The surface this binder covers is made of helices and neighbouring loops, where aromatic and aliphatic side chains lie among polar and charged ones. It belongs to a putative RNA polymerase ECF-type sigma factor from Bacteroides, possibly a single domain of it. Every structure and binding outcome here comes from computation, with nothing tested at the bench.

Target sequence: MNRSIEYESLFNTVYRTYKTTFLRFAFTYVHDYTVAADLTADAFSDFWEKNLLCSEKEAASYILTSIKNKCLNHLKHQRVVDTASISLTEYQKWELHARINQLESCDPTDFFSNEIRQIINETLQSLPARTRQIFIMSRFDGKSYSEIATATNISVKGVEFHISKALKAFRISLKDYFPFLFLFFPFSH

Starting binder, a 64-residue minibinder: SPNMSKEDKIAAELLSQIFKALHDDDKERAKELLEKLGPRVDKISPSMYRLYFDARVIYQILFG

Predicted starting complex, target first:
Amino acid sequence: MNRSIEYESLFNTVYRTYKTTFLRFAFTYVHDYTVAADLTADAFSDFWEKNLLCSEKEAASYILTSIKNKCLNHLKHQRVVDTASISLTEYQKWELHARINQLESCDPTDFFSNEIRQIINETLQSLPARTRQIFIMSRFDGKSYSEIATATNISVKGVEFHISKALKAFRISLKDYFPFLFLFFPFSH
Amino acid sequence: SPNMSKEDKIAAELLSQIFKALHDDDKERAKELLEKLGPRVDKISPSMYRLYFDARVIYQILFG
């Protein structure tokens, strides 16, 4: 398939700009980083194969809508499997149905206007690359500090340092959001 | 917001306490409150559900 230089630039810009945000959107609903990563990669690959030159905003909308639909299909399949299994508590089954219902009503473009998600993405992008990698492995990949230490070839103490640095950055960036939220919820006091 | 549902008012109160617990690094209080709110989320507005999910994401970030 022949691709213009403009399309390759569009794809690279959208990928660089939105990959982490879209992965977080998927993770928010599927609660499994490996699944979220697979579905997000599939959505970007589907867009790449369309070879359709459009605005950055249009490309982001197409990909995010694809991610929403892929996440929804995954959750609906999981519901069928879980209903046939007695492995989940009644709360877990109900919680899965609530996620499906909320995702079905979701306009994916509203996800980008959510201030807390923007703060999280900006904070992640502000971290040094090694610190960001280690933090994602801990918080989204569910790796233990010892697993991370092995994978990144540093000490467990080094992992702790990176996590602490990331947490410090998050507490700073979230500080202004918490007071604002308290003012918006008069019942919070 | 004038016309908040009864369930949205309950969720707003719990979310306020959840965000306070997250701000104070009180992992166990935040977890307890999230578990109280979880059973009610099918009855709240989509915007209130997104705040609930934001609280869960922040919990995951802070406490793993």
């Amino acid at each position: 398939m022949n691709r213009s230089i403009e399309y390759e630039s569009l794809f690279n810009t959208v990928y660089r700009t939105y990959k982490t945000t879209f992965l977080r959107f998927a993770f928010t609903y599927v609660h499994d980083y490996t699944v979220a990563a697979d579905l997000t990669a599939d959505a970007f690959s589907d867009f790449w194969e369309k070879n359709l030159l459009c605005s950055e905003k249009e490309a982001a909308s197409y990909i995010l809508t694809s991610i929403k639909n892929k996440c929804l299909n995954h959750l609906k399949h999981q519901r069928v499997v879980d209903t046939a299994s007695i492995s989940l508590t009644e709360y877990q089954k109900w919680e899965l149905h609530a996620r499906i219902n909320q995702l079905e009503s979701c306009d994916p473009t509203d996800f980008f206007s959510n201030e807390i998600r923007q703060i999280i993405n900006e904070t992640l992008q502000s971290l040094p690359a090694r610190t960001r990698q280690i933090f994602i492995m801990s918080r989204f990949d569910g790796k233990s500090y010892s697993e991370i230490a092995t994978a990144t070839n540093i000490s467990v103490k080094g992992v702790e340092f990176h996590i602490s640095k990331a947490l410090k950055a998050f507490r700073i960036s979230l500080k202004d959001y918490f007071p604002f939220l308290f003012l918006f919820f008069p019942f919070s006091h | 917001s004038p016309n908040m549902s009864k369930e949205d008012k309950i969720a707003a109160e719990l979310l306020s306490q959840i965000f306070k617990a997250l701000h104070d690094d009180d992992k166990e209080r935040a977890k307890e409150l999230l578990e109280k709110l979880g059973p009610r989320v099918d009855k709240i507005s989509p915007s209130m559900y997104r705040l609930y999910f934001d609280a869960r994401v922040i919990y995951q970030i802070l406490f793993g």

Swaps are always in the binder. Each variant is built on and compared with the baseline, the best design so far.

## D42 and L62

Loop residue D42 lies against the target's W94 and hydrogen-bonds to it, while L62 in helix 3 only grazes the target's R139, L167 and R171. What do D42→E and L62→A do together?

The calculation disfavors the pair, and the variant cannot be placed reliably. Glutamate's extra length might spoil the hydrogen bond, or alanine might leave a gap where leucine was, but these effects cannot be separated.

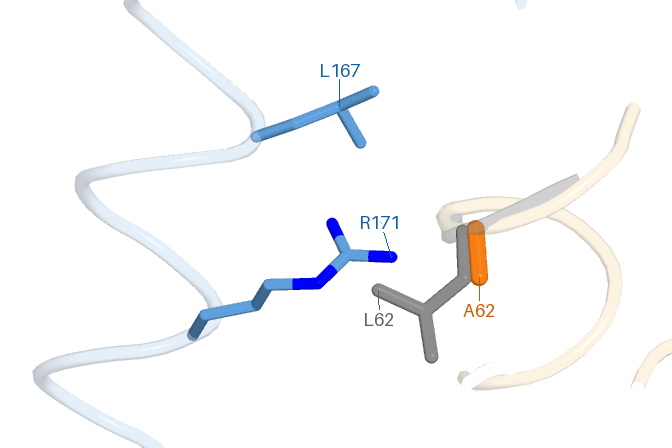
L62→A laid onto the baseline pose near the target's L167 and R171, with the old side chain gray, the new one orange and target residues blue. In every panel, a dashed line is a polar contact in that particular model; the text goes by what most predictions agree on, which may be fewer bonds.

## Q60 and L62

Q60 in helix 3 rests against the target's R139, and each hydrogen-bonds to the other through backbone atoms. How does Q60→D fare alongside L62→A?

This variant is strongly disfavored and has no dependable pose. An acid beside an arginine sounds attractive, but aspartate may be too short to reproduce glutamine's contacts. L62→A could also be responsible.

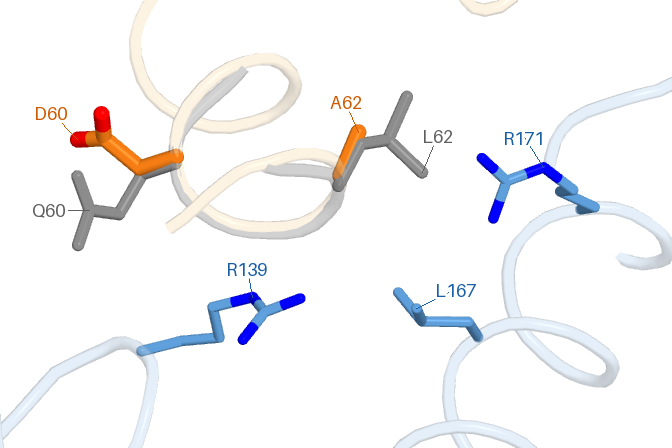
Q60→D and L62→A laid onto the baseline pose, with the target's R139, L167 and R171.

## G38 and I61

G38 in helix 2 brushes the target's Y91 and W94. I61 in helix 3 nestles against the target's I120, F135 and F170, and its backbone hydrogen-bonds to R139. What follows from G38→D with I61→P?

The calculation comes down heavily against them, leaving the binder's position uncertain. Proline lacks the amide hydrogen a helix uses and could distort this stretch of backbone. The charge added at 38 may contribute too.

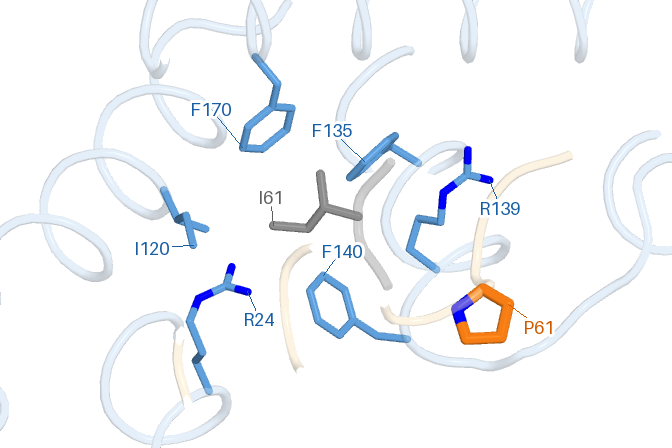
I61→P laid onto the baseline pose among the target's I120, F135, R139 and F170.

## D25 and F53

Loop residue D25 forms a salt bridge with the target's R171, and F53 in helix 3 leans on the target's T28, Y29 and H31. What happens with D25→Y and F53→V?

The calculation is about indifferent, so the baseline stays. Y25 lies against R171, while V53 merely skims the target's R117. Neither the salt bridge nor the ring at 53 seems essential, although a gain from one swap could mask a loss from the other.

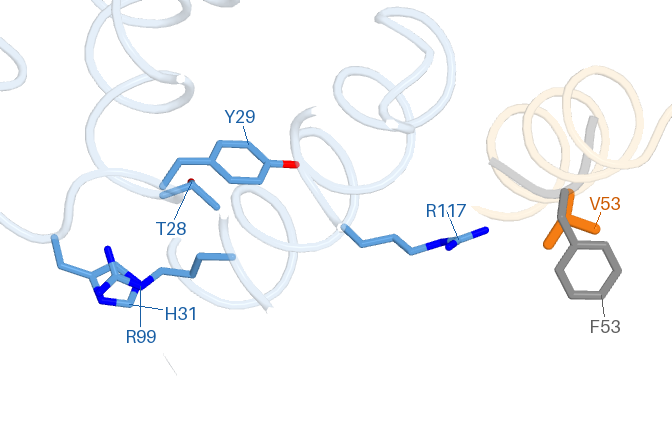
F53→V with the target's T28, Y29, H31 and R117.

## D25 and I61

D25→V replaces the partner of the target's R171, and I61→L alters the side chain touching the target's I120, F135 and F170. How does this combination compare?

It is disfavored, and no trustworthy pose emerges. Since position 25 has already accepted tyrosine, suspicion falls on leucine, which matches isoleucine in size but branches differently. Valine is a different substitute, however, so the cause remains open.

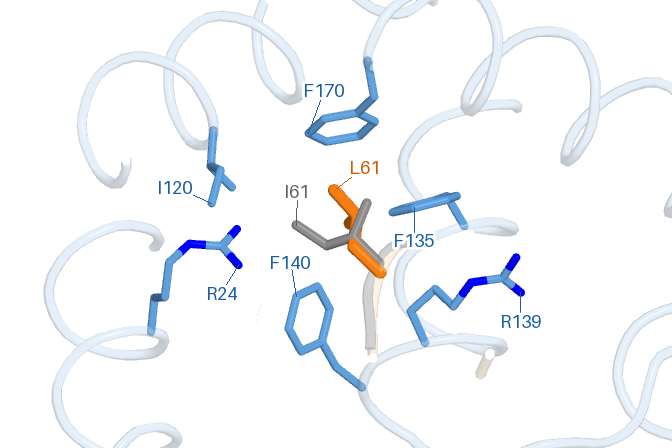
I61→L laid onto the baseline pose beside the target's I120, F135 and F170.

## K20 and I61

K20 in helix 1 lies along the target's F182, and I61 sits in the target's cluster of I120, F135 and F170. What is the effect of K20→R with I61→T?

The calculation disfavors this variant and cannot settle its placement. Arginine keeps the charge at 20, whereas threonine brings a smaller, polar side chain to a nonpolar site. All three replacements of I61 are consistent with a need for isoleucine's shape, though each comes with a second swap.

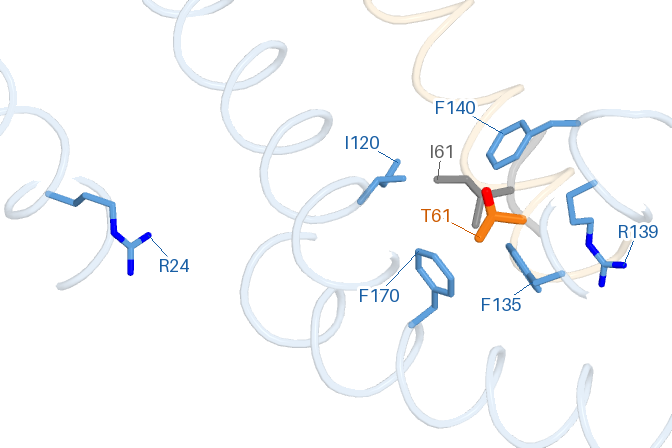
I61→T with the target's I120, F135, R139 and F170.

## Glutamine at 62

L62 makes only glancing contact with the target's R139, L167 and R171. What does L62→Q do by itself?

It is strongly disfavored, with no reliable pose. The sparse contacts do not explain so large an effect. Leucine's nonpolar bulk may shelter the edge of the interface or support the binder's own fold, which would also fit the results for alanine.

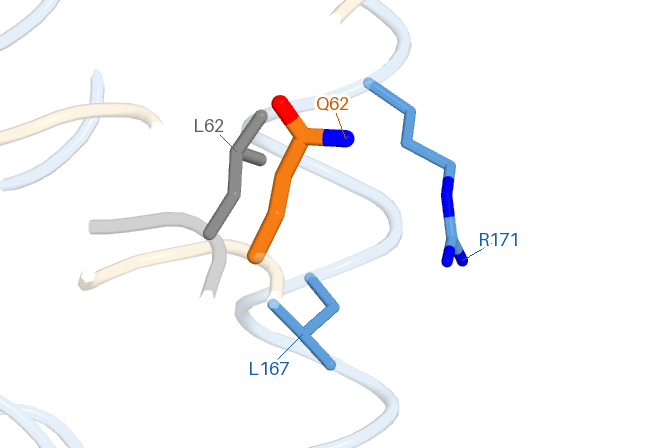
L62→Q near the target's L167 and R171.

## Aspartate at 58

I58 in helix 3 touches the target's I116, L174 and F178. How does the calculation respond to I58→D?

It disfavors the swap by a wide margin and finds no convincing placement. The likely reason is that a carboxylate among these nonpolar residues must shed its water without gaining a polar partner.

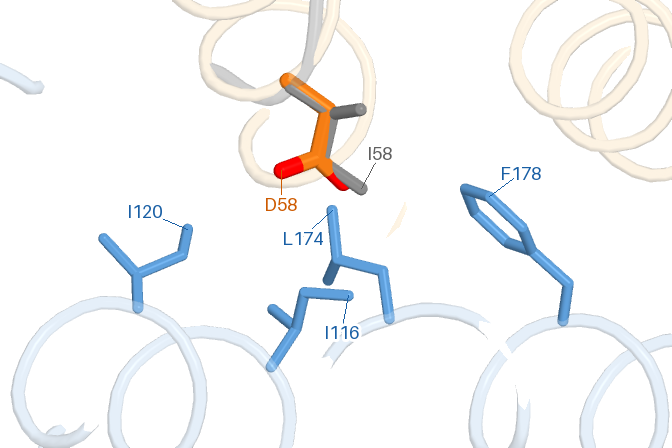
I58→D laid onto the baseline pose among the target's I116, I120, L174 and F178.

## Arginine at 62

L62 lies at the fringe of the target's R139, L167 and R171. What comes of L62→R?

This swap is strongly disfavored, and the pose becomes uncertain. Repulsion from the target's arginines may play a part, but neutral glutamine also fares badly. Loss of a sizeable nonpolar side chain is the explanation that fits alanine, glutamine and arginine alike.

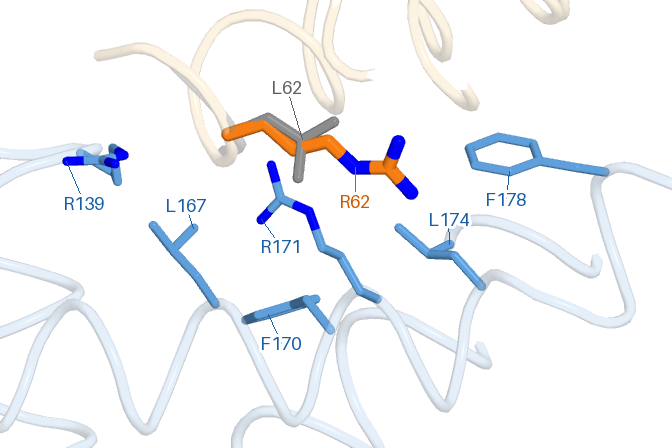
L62→R laid onto the baseline pose near the target's R139, L167 and R171.

## Phenylalanine at 52

Y52 in helix 3 just reaches the target's Y91. Does Y52→F, which removes a hydroxyl, change the prediction?

The variant comes out about level and is not kept. F52 has no consistent contact with the target, while the binder's I61 picks up the target's F140. The hydroxyl appears to add little.

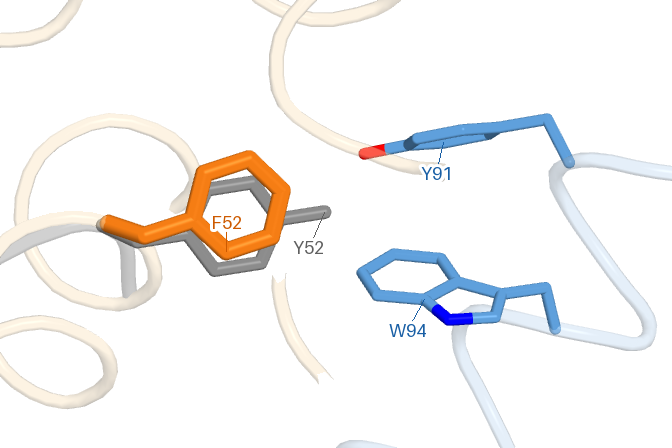
Y52→F with the target's Y91 and W94.

## H23 and Q60

H23 in helix 1 rests on the target's F178, and Q60 touches and hydrogen-bonds to the target's R139. What do H23→Y and Q60→K produce?

The calculation favors the pair, which becomes the baseline. Y23 spans the target's F178 and F182. K60 still lies against R139 and keeps its own backbone hydrogen bond, but no longer bonds to that residue's backbone.

The pose also shifts. The binder's S16 now touches the target's F182 and hydrogen-bonds to its backbone, and the binder's S47 bonds to the target's D110. The binder's D42, Y49 and F53 lose packing against the target's W94, Q102 and T28, respectively. A larger ring plausibly suits the phenylalanines, but neither swap can take the credit alone.

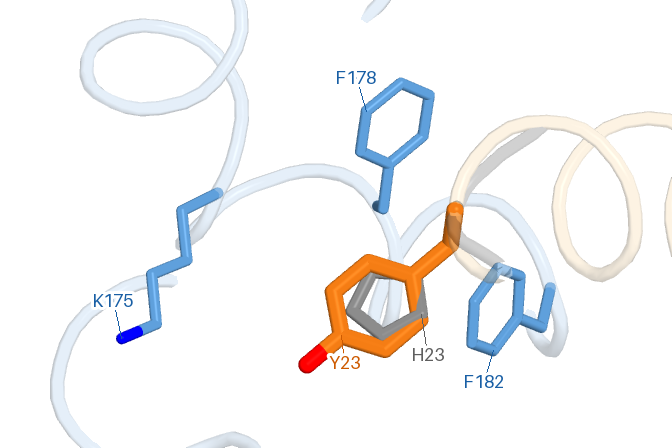
H23→Y with the target's K175, F178 and F182, the old binder laid onto the new pose.

## S16 and V57

S16 in helix 1 now contacts the target's F182 and its backbone, while V57 in helix 3 scarcely reaches the target's I120 and F140. How do S16→E and V57→L fare?

They are favored, and both are carried forward. E16 lies against the target's F185 in place of F182, and L57 sits firmly against I120. The binder's D54 gains packing with the target's S113 as the binder's L51 loses it. The binder's S47 also loses its bond to D110, and K60 its packing against R139.

Leucine's longer reach may fill nonpolar space, and glutamate may steady helix 1, but their shares are unknown.

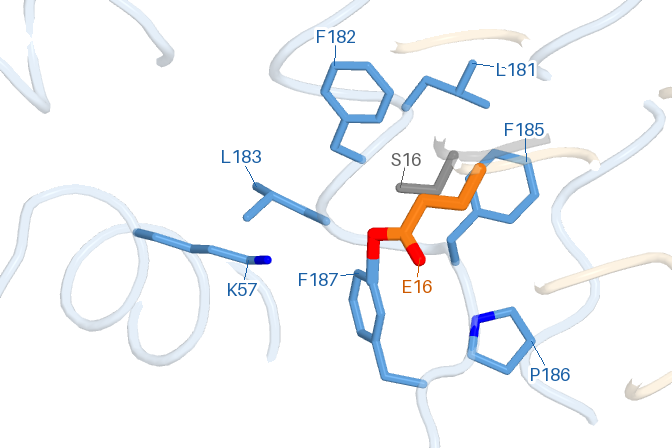
S16→E with the target's L181, F182, F185 and F187.

## Alanine at 47

In this baseline, S47 in helix 3 hydrogen-bonds to the target's D107 and touches T109. What does S47→A do?

The calculation shows no real preference, so serine stays. A47 keeps the contact with T109 without the hydrogen bond. That bond is probably worth little, perhaps because water can substitute for it.

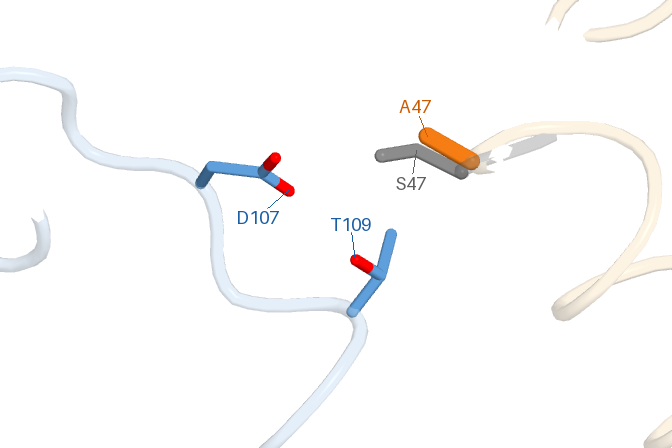
S47→A beside the target's D107 and T109.

## F19 and R50

F19 in helix 1 sits among the target's F178, L181, F182 and F185, while R50 in helix 3 lightly touches the target's D110 and S113. What is the result of F19→Y with R50→Q?

The variant is disfavored. The pose shifts, Y19 retains only L181 and F185, and Q50 grazes the target's Y29, C106 and R117. The binder's Y23 and I58 gain the target's K175 and L174, respectively, but its S47 leaves D107 and T109, and its D54 loses a hydrogen bond to S113.

A hydroxyl may fit poorly in the nonpolar cluster, and removing a positive charge near D110 may also cost something.

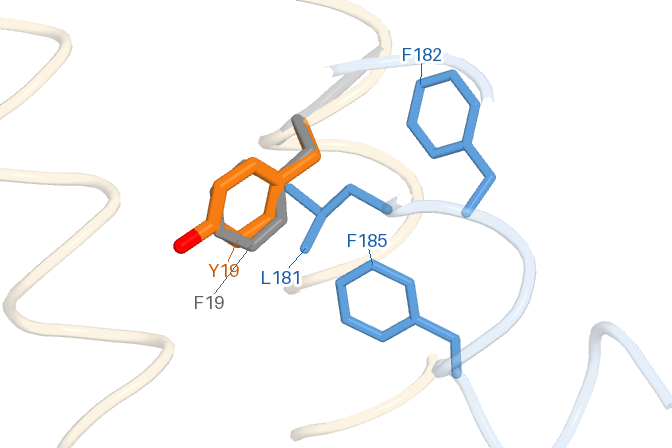
F19→Y with the target's L181, F182 and F185, the old binder laid onto the new pose.

## Isoleucine at 54

D54 in helix 3 hydrogen-bonds to the target's S113 and lies against S113 and I116. How is D54→I received?

The calculation favors it, and it is kept. I54 contacts the target's F112, S113 and Y177, and the binder's R50 gains a hydrogen bond to the target's T109. This is a lone swap, so the gain belongs to it. Covering aromatic surface without burying a charge probably outweighs the lost hydrogen bond.

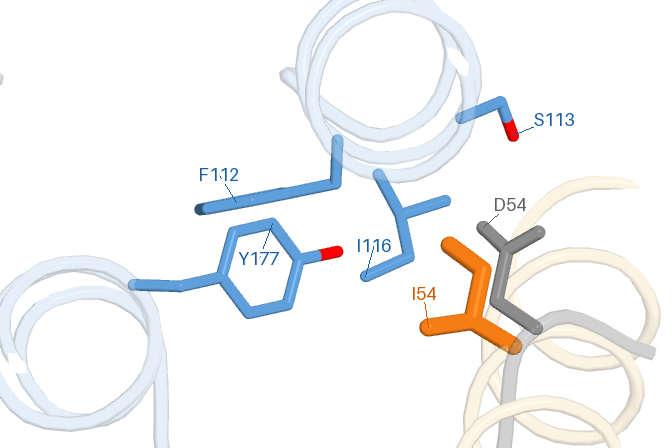
D54→I among the target's F112, S113, I116 and Y177.

## What the target wants

The best design carries S16→E, H23→Y, D54→I, V57→L and Q60→K. The calculation strongly favors it over the start and models its interface confidently.

Final sequence: SPNMSKEDKIAAELLEQIFKALYDDDKERAKELLEKLGPRVDKISPSMYRLYFIARLIYKILFG

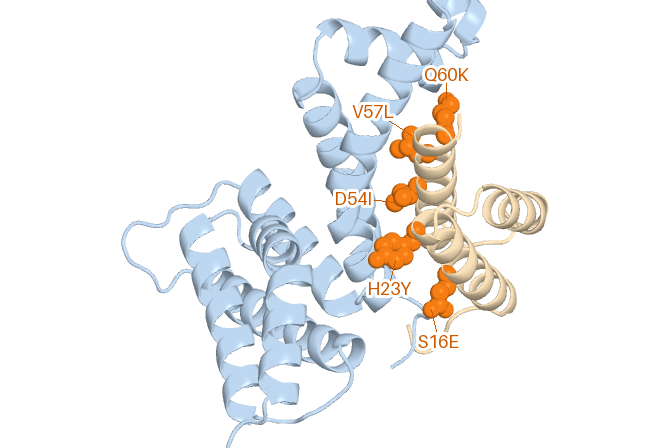
The final complex, with the target pale blue, the binder pale orange and side chains that differ from the start as orange spheres.

The predictions favor a largely nonpolar interface carried by binder helices 1 and 3. Helix 1 offers the rings of F19 and Y23 to the target's F178 and F182, with L15, E16 and F19 along the target's F185. Helix 3 calls for branched nonpolar side chains: I54 against the target's F112 and Y177, L57 against I116 and I120, I58 against I116, Y177 and F178, and I61 against I120, F135 and F170. Support for the choices at 19, 23, 57 and 61 comes from paired swaps and is less direct.

Polar contacts border this core. The binder's K60 and I61 backbones bond to the target's R139, and the binder's R50 and D25 pair with the target's D110 and R171. Positions 47 and 52, and possibly 25 and 53, appear tolerant of the swaps tried.

The predictions argue most clearly against an acid at 54 or 58 and against a polar or charged replacement for L62, however little that leucine seems to touch. More tentatively, they discourage shrinking L62, reshaping I61 or adding a hydroxyl to F19.